Interviewer: The target is a bacterial ChrR-like cupin domain-containing protein, with this sequence: MSTNPPAGSVYVDVDAMEWQSTPFPGIRIKILFQEPDGEGFTALFQADPGAKLPLHRHLGVEQSYIIEGSLVDDEGVCTAGNFVWRHPGSVHEAHSPDGLLGIGIFQRPNEFLETDNDDDD

The starting minibinder is: SEEEREVERKLERMLEFALENRPDDFERGIRAGLEGLGKSRKKAERRLKVFLIAVAMAGVDKFDVTAEEADRMARRLANRERLERLLRRR

Computed backbone of the complex, before any changes:
């Protein structure tokens, strides 16, 4: 019998959740956990084939476990059943050629950067 | 239209969130937008979109922002008088 407050465990029915849009075409999330007094969060990520994350800096450690598909950057590939994490301060772009389903654990939200590619003129 | 009003309301909520919770990032984003307007409207919109994405991700539990909405908000925000007014609020 659970007593007030707080319960020791919080069970999340992920299938009952709605997918949340992101500003990144073809990428959607379900927030599994959000720190009540901080910036950290954990989300289930789903990306369509060819989806991309533009240039961004990791403000804290970012950890990812790939359930299906792959996550690719210029340093390597993380495939299903594997894990990758990012050093704070590091910068990259990432994409998913065949799409992916994965869990991302963020100490802080990523900082997205303006690209140098300017097609004025 | 109702869609345009909804985009504007979401933009206002995001700007308030940024000012209250990320004041340094708010100032930098608005100034980047103003500097961009000095070069071209397209440059300003791009810089403001980067700022708005940063706000959306900092409030990921509060804002459900699509790529199309981010573009629309950036276009609405790319206005010198509006950006100057926002800087005075901080």
């Amino acid at each position: 019998m659970s007593t007030n407050p707080p319960a020791g465990s919080v069970y999340v029915d992920v299938d009952a959740m709605e997918w949340q849009s992101t500003p990144f075409p073809g990428i959607r999330i379900k927030i599994l956990f959000q720190e009540p007094d901080g910036e950290g969060f954990t989300a289930l990520f789903q990306a369509d084939p060819g989806a991309k994350l533009p240039l961004h800096r990791h403000l804290g450690v970012e950890q990812s476990y790939i359930i299906e598909g792959s996550l690719v950057d210029d340093e390597g590939v993380c495939t299903a059943g594997n894990f990758v994490w990012r050093h704070p301060g590091s910068v990259h772009e990432a994409h998913s050629p065949d799409g992916l389903l994965g869990i991302g654990i963020f100490q802080r939200p990523n900082e997205f950067l303006e690209t140098d590619n300017d097609d004025d003129d | 239209s109702e869609e345009e009003r909804e985009v504007e309301r979401k933009l206002e909520r995001m700007l308030e969130f940024a000012l209250e919770n990320r004041p340094d990032d708010f100032e930098r984003g608005i100034r980047a937008g103003l500097e961009g307007l000095g070069k071209s409207r397209k440059k300003a919109e791009r810089r403001l979109k980067v700022f708005l994405i940063a706000v959306a991700m900092a409030g990921v539990d509060k804002f459900d922002v699509t790529a199309e909405e981010a573009d629309r908000m950036a276009r609405r925000l790319a206005n010198r008088e509006r950006l100057e007014r926002l800087l005075r609020r901080r």

Designer: All the structures and binding effects discussed here are computed predictions, not measurements.

Interviewer: The first mutant carries D64L. What does that replacement do?

Designer: The binder's Asp64, in a loop, rests against the target's Gln20 and Ser21 and hydrogen-bonds to the Ser21 backbone. With leucine, predicted binding is much weaker, so the start remains the running best. No reliable bound arrangement emerges, which leaves the reason uncertain, but a bulky nonpolar side chain may suit this polar spot poorly.

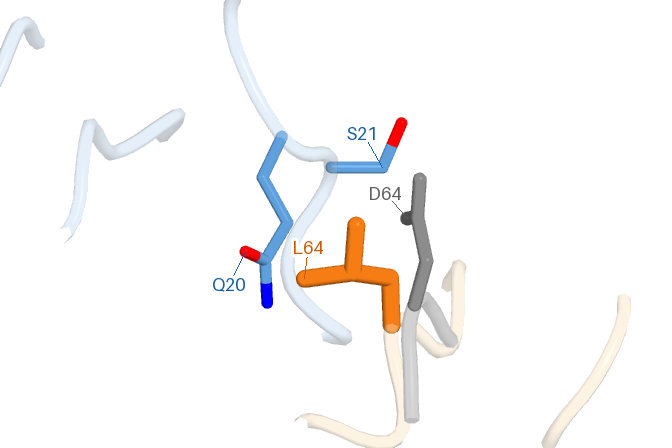
D64L laid onto the earlier design's pose, with the old side chain gray, the new one orange, and target Gln20 and Ser21 blue. The close-ups each come from a single predicted structure, whose polar contacts are dashed; a bond that most other predictions lack is treated as absent in the text.

Interviewer: What about R47Y?

Designer: Arg47, on the binder's third helix, lies against the target's Glu114 and forms a salt bridge with it. Tyrosine is expected to hurt greatly and is not kept. This mutant cannot be placed on the target with confidence either. Losing the positive charge opposite the glutamate is a plausible cause.

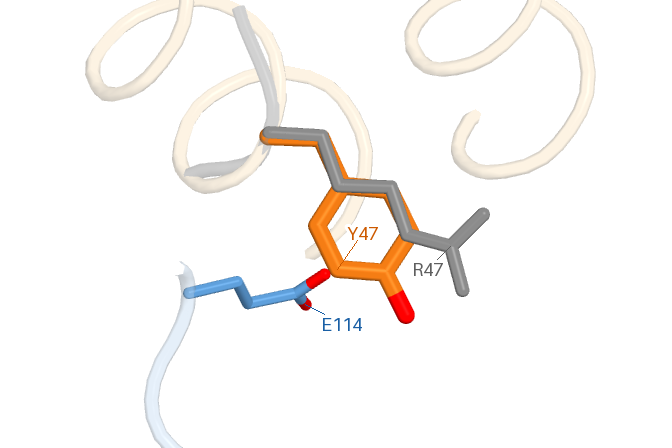
R47Y laid onto the earlier design's pose, beside target Glu114.

Interviewer: How does I53Q fare?

Designer: Ile53, on the same helix, touches the target's Pro23, Phe24 and Phe112. The mutant is predicted to bind far better and becomes the running best. Glutamine gives up Phe112 but keeps the other contacts and hydrogen-bonds to the Pro23 backbone. Nearby, binder Val50 reaches Phe112, Ala56 takes over from Val65 against Pro23, and Ala67 gains a backbone hydrogen bond with target Thr22. The amide probably satisfies an exposed carbonyl and helps seat this target loop.

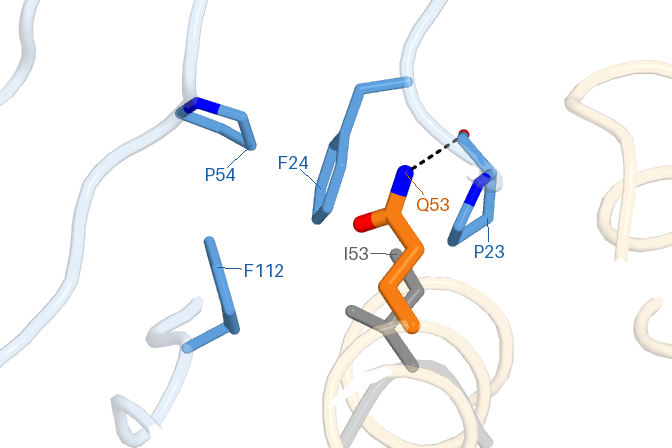
I53Q with target Pro23, Phe24, Pro54 and Phe112.

Interviewer: What happens with D61S and T66S together?

Designer: Both sit in the binder loop, where Asp61 contacts target Gln34 and Thr66 contacts target Ser21. The pair is predicted to strengthen binding and is carried forward. Ser61 still meets Gln34, while Ser66 only grazes Ser21, Thr22 and Pro23. Less bulk, or less negative charge near an acidic target, could be responsible, but neither replacement can be credited alone.

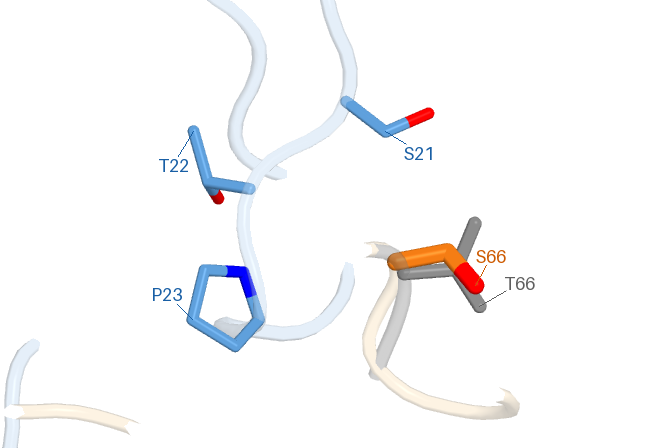
T66S with target Ser21, Thr22 and Pro23.

Interviewer: And D64A?

Designer: In the running best, Asp64 touches target Gln20 and hydrogen-bonds to the Ser21 backbone. Predicted binding is about the same with alanine, so aspartate stays. Ala64 keeps the Gln20 contact but loses the hydrogen bond, and binder Phe63 loses its backbone bond to Gln20. Those bonds appear dispensable here, suggesting that leucine's problem is its size or shape.

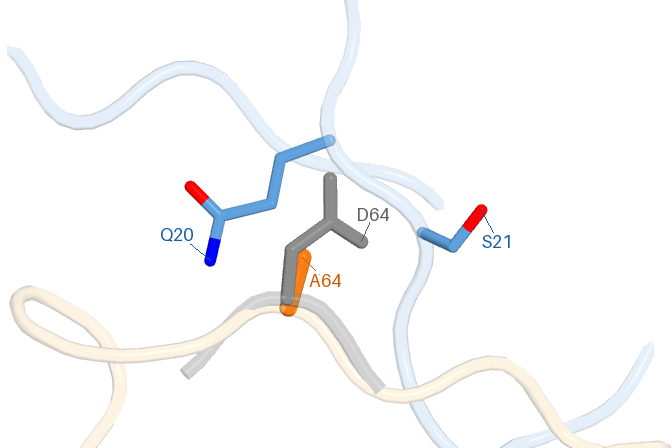
D64A with target Gln20 and Ser21.

Interviewer: What does S66H do?

Designer: The binder's Ser66 only brushes target Ser21, Thr22 and Pro23. Histidine is predicted to weaken binding, and serine is retained. The ring settles against Ser21, as threonine does in the earlier design. Closer contact there seems to bring no benefit, perhaps because a larger side chain crowds the two loops.

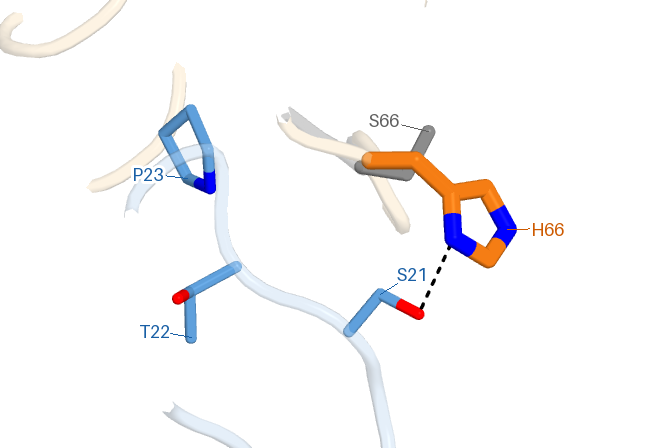
S66H with target Ser21, Thr22 and Pro23.

Interviewer: How about F63Q, in the same loop?

Designer: Binder Phe63 hydrogen-bonds to target Gln20 through its backbone. This mutant is predicted to bind far worse and is set aside. It has no dependable pose, and the old contact doesn't explain the loss, since glutamine has the same backbone. The aromatic ring may support the binder loop's own shape.

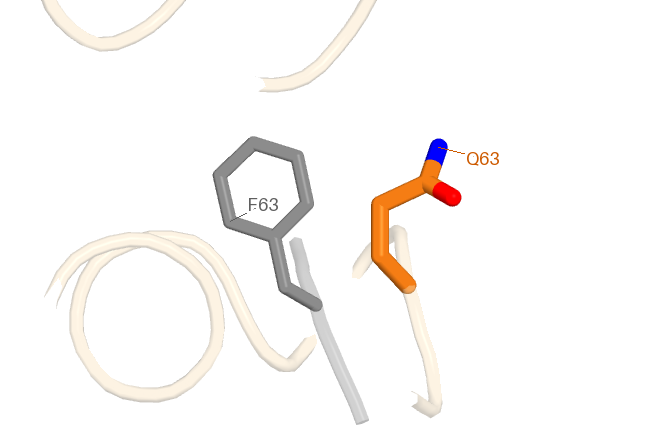
F63Q, with no target residue close enough to be drawn.

Interviewer: What comes of A54N?

Designer: Ala54, on the binder's third helix, touches target Phe112. Asparagine is expected to help a great deal, making this the new running best. It contacts both Glu111 and Phe112 and hydrogen-bonds to the Phe112 backbone, although binder Met57 loses its contact with that residue. As at position 53, the likely gain is an amide pairing with exposed backbone in a target loop.

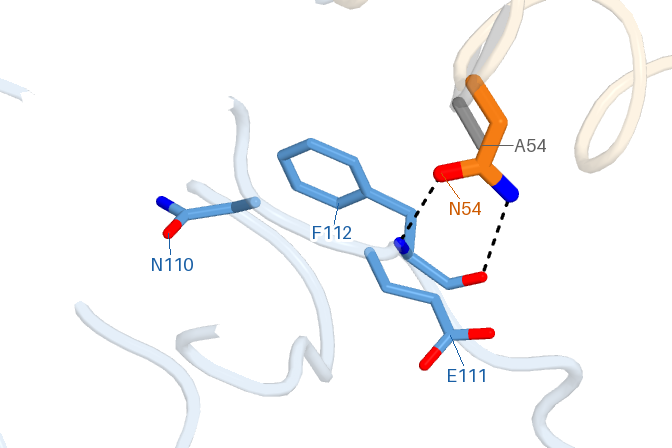
A54N with target Asn110, Glu111 and Phe112.

Interviewer: What if D64Y is combined with V65N?

Designer: Binder Asp64 lies against target Gln20 and Ser21, bonding to the latter's backbone, while Val65 shares a backbone hydrogen bond with target Thr22. Predicted binding is far weaker, so neither replacement is kept. Asn65 preserves the Thr22 bond, but Tyr64 leaves Ser21 and spans Gln20, Ile29 and Ile31. The binder also loses Gln53's bond and Ala56's contact with Pro23, and Met57 moves from Phe24 to Phe112. The large ring may shift the interface, which would fit the leucine result, though Asn65 could contribute too.

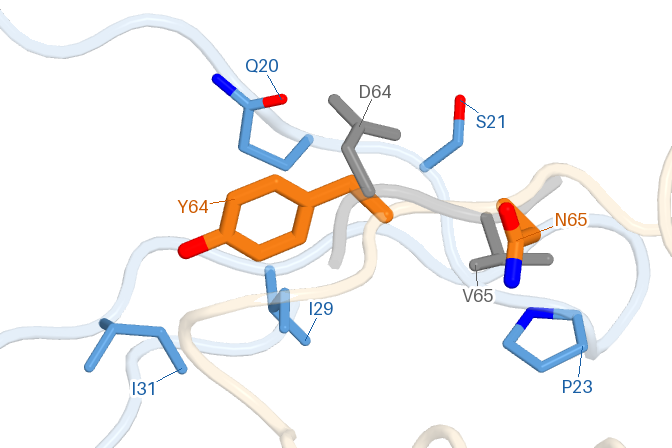
D64Y and V65N with target Gln20, Ser21, Pro23, Ile29 and Ile31.

Interviewer: What is the effect of R28N?

Designer: Arg28, on the binder's second helix, has no lasting contact with the target. Predicted binding is essentially unchanged, and the running best stands. Asparagine finds no steady partner either, so the position probably contributes little to the interface.

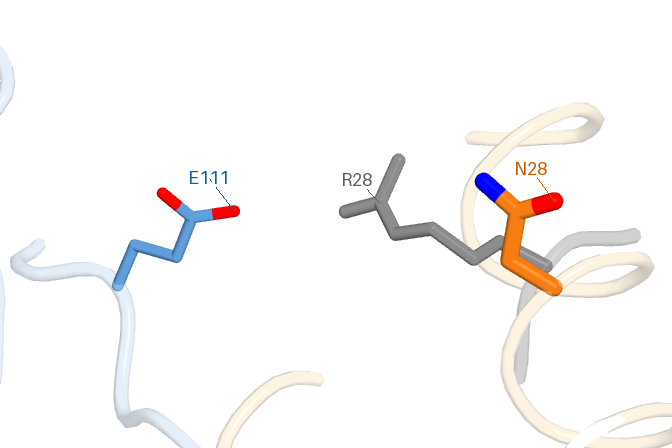
R28N with target Glu111.

Interviewer: And K42R with R46N?

Designer: On the binder's third helix, Lys42 just skims target Asp120, while Arg46 forms salt bridges with Asp118 and Asp120. The mutant is predicted to bind about equally well and is not adopted. Arg42 still skims Asp120, and Asn46 makes no persistent contact. The lost bridges may be worth little because the target's acidic tail is probably mobile and exposed to water.

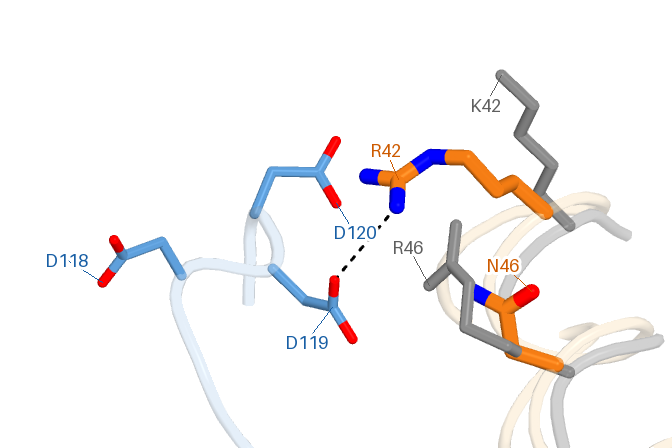
R46N and K42R with target Asp118, Asp119 and Asp120.

Interviewer: What about K42N alone?

Designer: Binder Lys42 has only that glancing contact with Asp120. Asparagine is expected neither to help nor to hurt, so lysine remains. The contact disappears, which suggests that this position needs no positive charge.

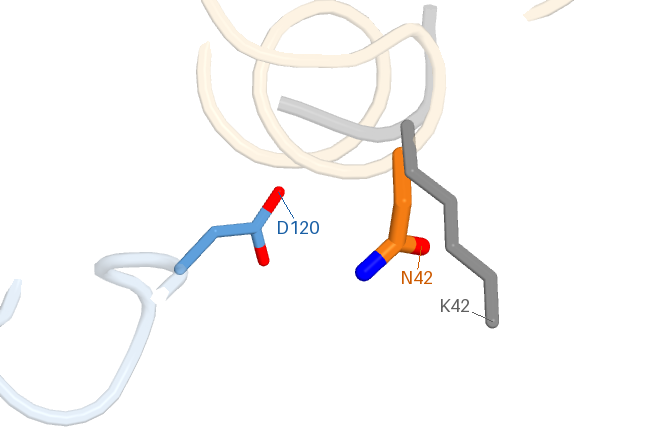
K42N with target Asp120.

Interviewer: How does D64A behave now that the binder has Asn54?

Designer: Asp64 touches target Gln20 and Ser21 and bonds to the Ser21 backbone. Once again predicted binding hardly moves, and the running best keeps aspartate. Alanine touches only Gln20, supporting the inference that a small side chain suffices here.

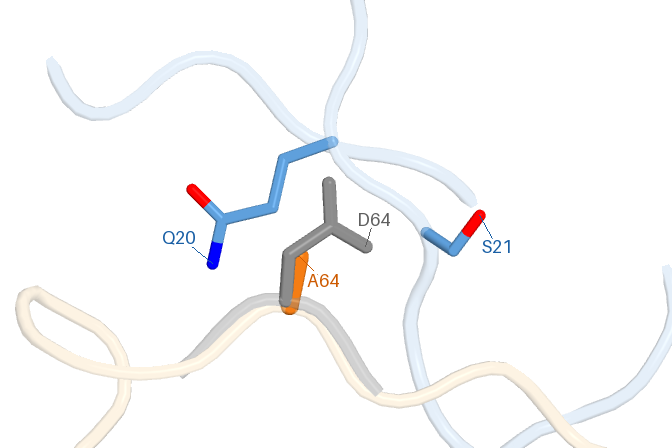
D64A beside target Gln20 and Ser21.

Interviewer: What does V60I change?

Designer: Val60, in the binder loop, sits against Ile31 and Phe41 on the target's strands, and its backbone hydrogen-bonds to Gln20. Isoleucine leaves predicted binding about level and is not carried forward. It keeps those interactions and also reaches target Ile29. Meanwhile, binder Met57 regains Phe112 and Val50 loses Glu114. This hydrophobic patch apparently has room for another carbon, but valine may already cover it adequately.

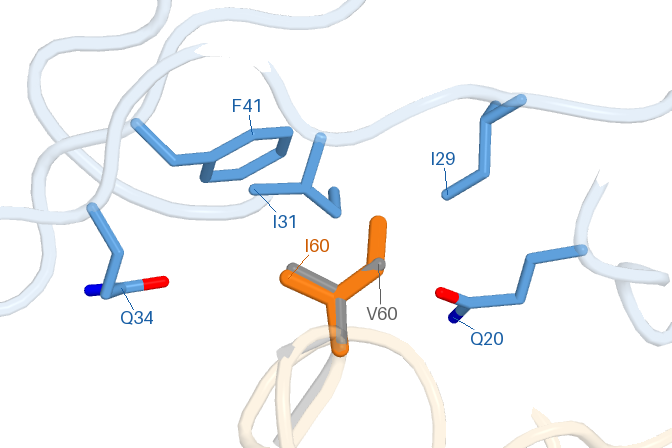
V60I with target Gln20, Ile29, Ile31, Gln34 and Phe41.

Interviewer: And V60I paired with S66G?

Designer: Binder Val60 has the contacts just described, and Ser66 lightly touches target Ser21, Thr22 and Pro23. No appreciable change in binding is predicted, so the running best holds. Ile60 again adds Ile29, Met57 again meets Phe112, and Gly66 stays as marginal as serine. Since V60I alone looks neutral, the serine hydroxyl seems unnecessary.

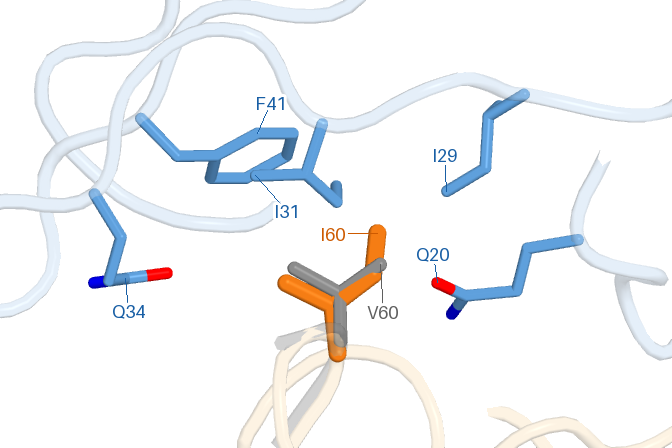
V60I in the double mutant, with target Gln20, Ile29, Ile31, Gln34 and Phe41.

Interviewer: How do Q53M and V65L fare together?

Designer: Binder Gln53 rests on target Pro23 and Phe24 and bonds to the Pro23 backbone, while Val65 pairs its backbone with Thr22. The combination is predicted to weaken binding and is dropped. Met53 touches Pro23, Phe24 and Phe112, and Leu65 touches Pro23, but both hydrogen bonds vanish. Elsewhere in the binder, Asp64 loses its Ser21 bond, Ala56 leaves Pro23, and Met57 trades Phe24 for Phe112. The pattern resembles the start with Ile53, suggesting that nonpolar contact cannot stand in for the amide, though Leu65 may share the blame.

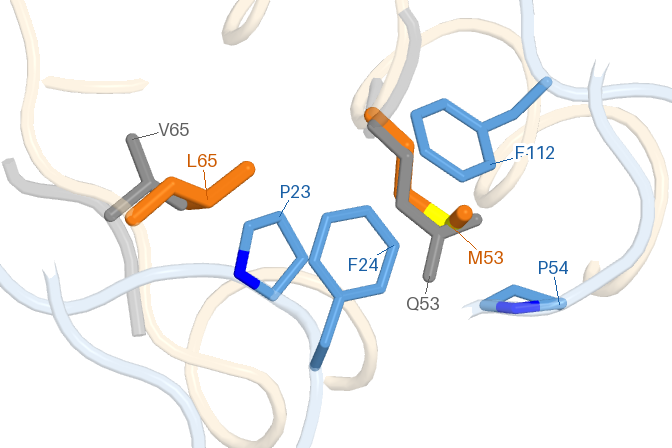
Q53M and V65L with target Pro23, Phe24, Pro54 and Phe112.

Interviewer: Which design is best overall?

Designer: The one carrying I53Q, A54N, D61S and T66S. It is predicted to bind far better than the start, with a confidently modelled interface. Its sequence is: SEEEREVERKLERMLEFALENRPDDFERGIRAGLEGLGKSRKKAERRLKVFLQNVAMAGVSKFDVSAEEADRMARRLANRERLERLLRRR

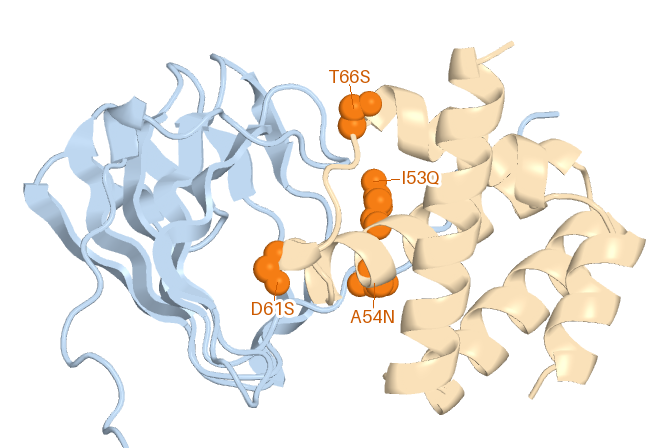
The final complex, with the target pale blue, the binder pale orange, and side chains that differ from the start as orange spheres.

Interviewer: So what does this target want from a binder?

Designer: The predictions favor amide side chains that reach the backbone of its loops: binder Gln53 to target Pro23, and Asn54 to Phe112. Around them, the binder's nonpolar Val50, Ala56 and Met57 cover Leu113, Pro23 and Phe24 respectively, and valine or isoleucine at 60 covers Ile31 and Phe41. Binder Val65 and Ala67 pair their backbones with target Thr22.

They also favor keeping Arg47 opposite target Glu114 and Phe63 in the binder loop, whereas the charges facing the acidic tail seem optional. Serines at 61 and 66 are favored as a pair. Keep positions 64 and 66 small, avoiding leucine or tyrosine at the first and histidine at the second, and avoid trading hydrogen bonds to the target's backbone for extra hydrophobic contact.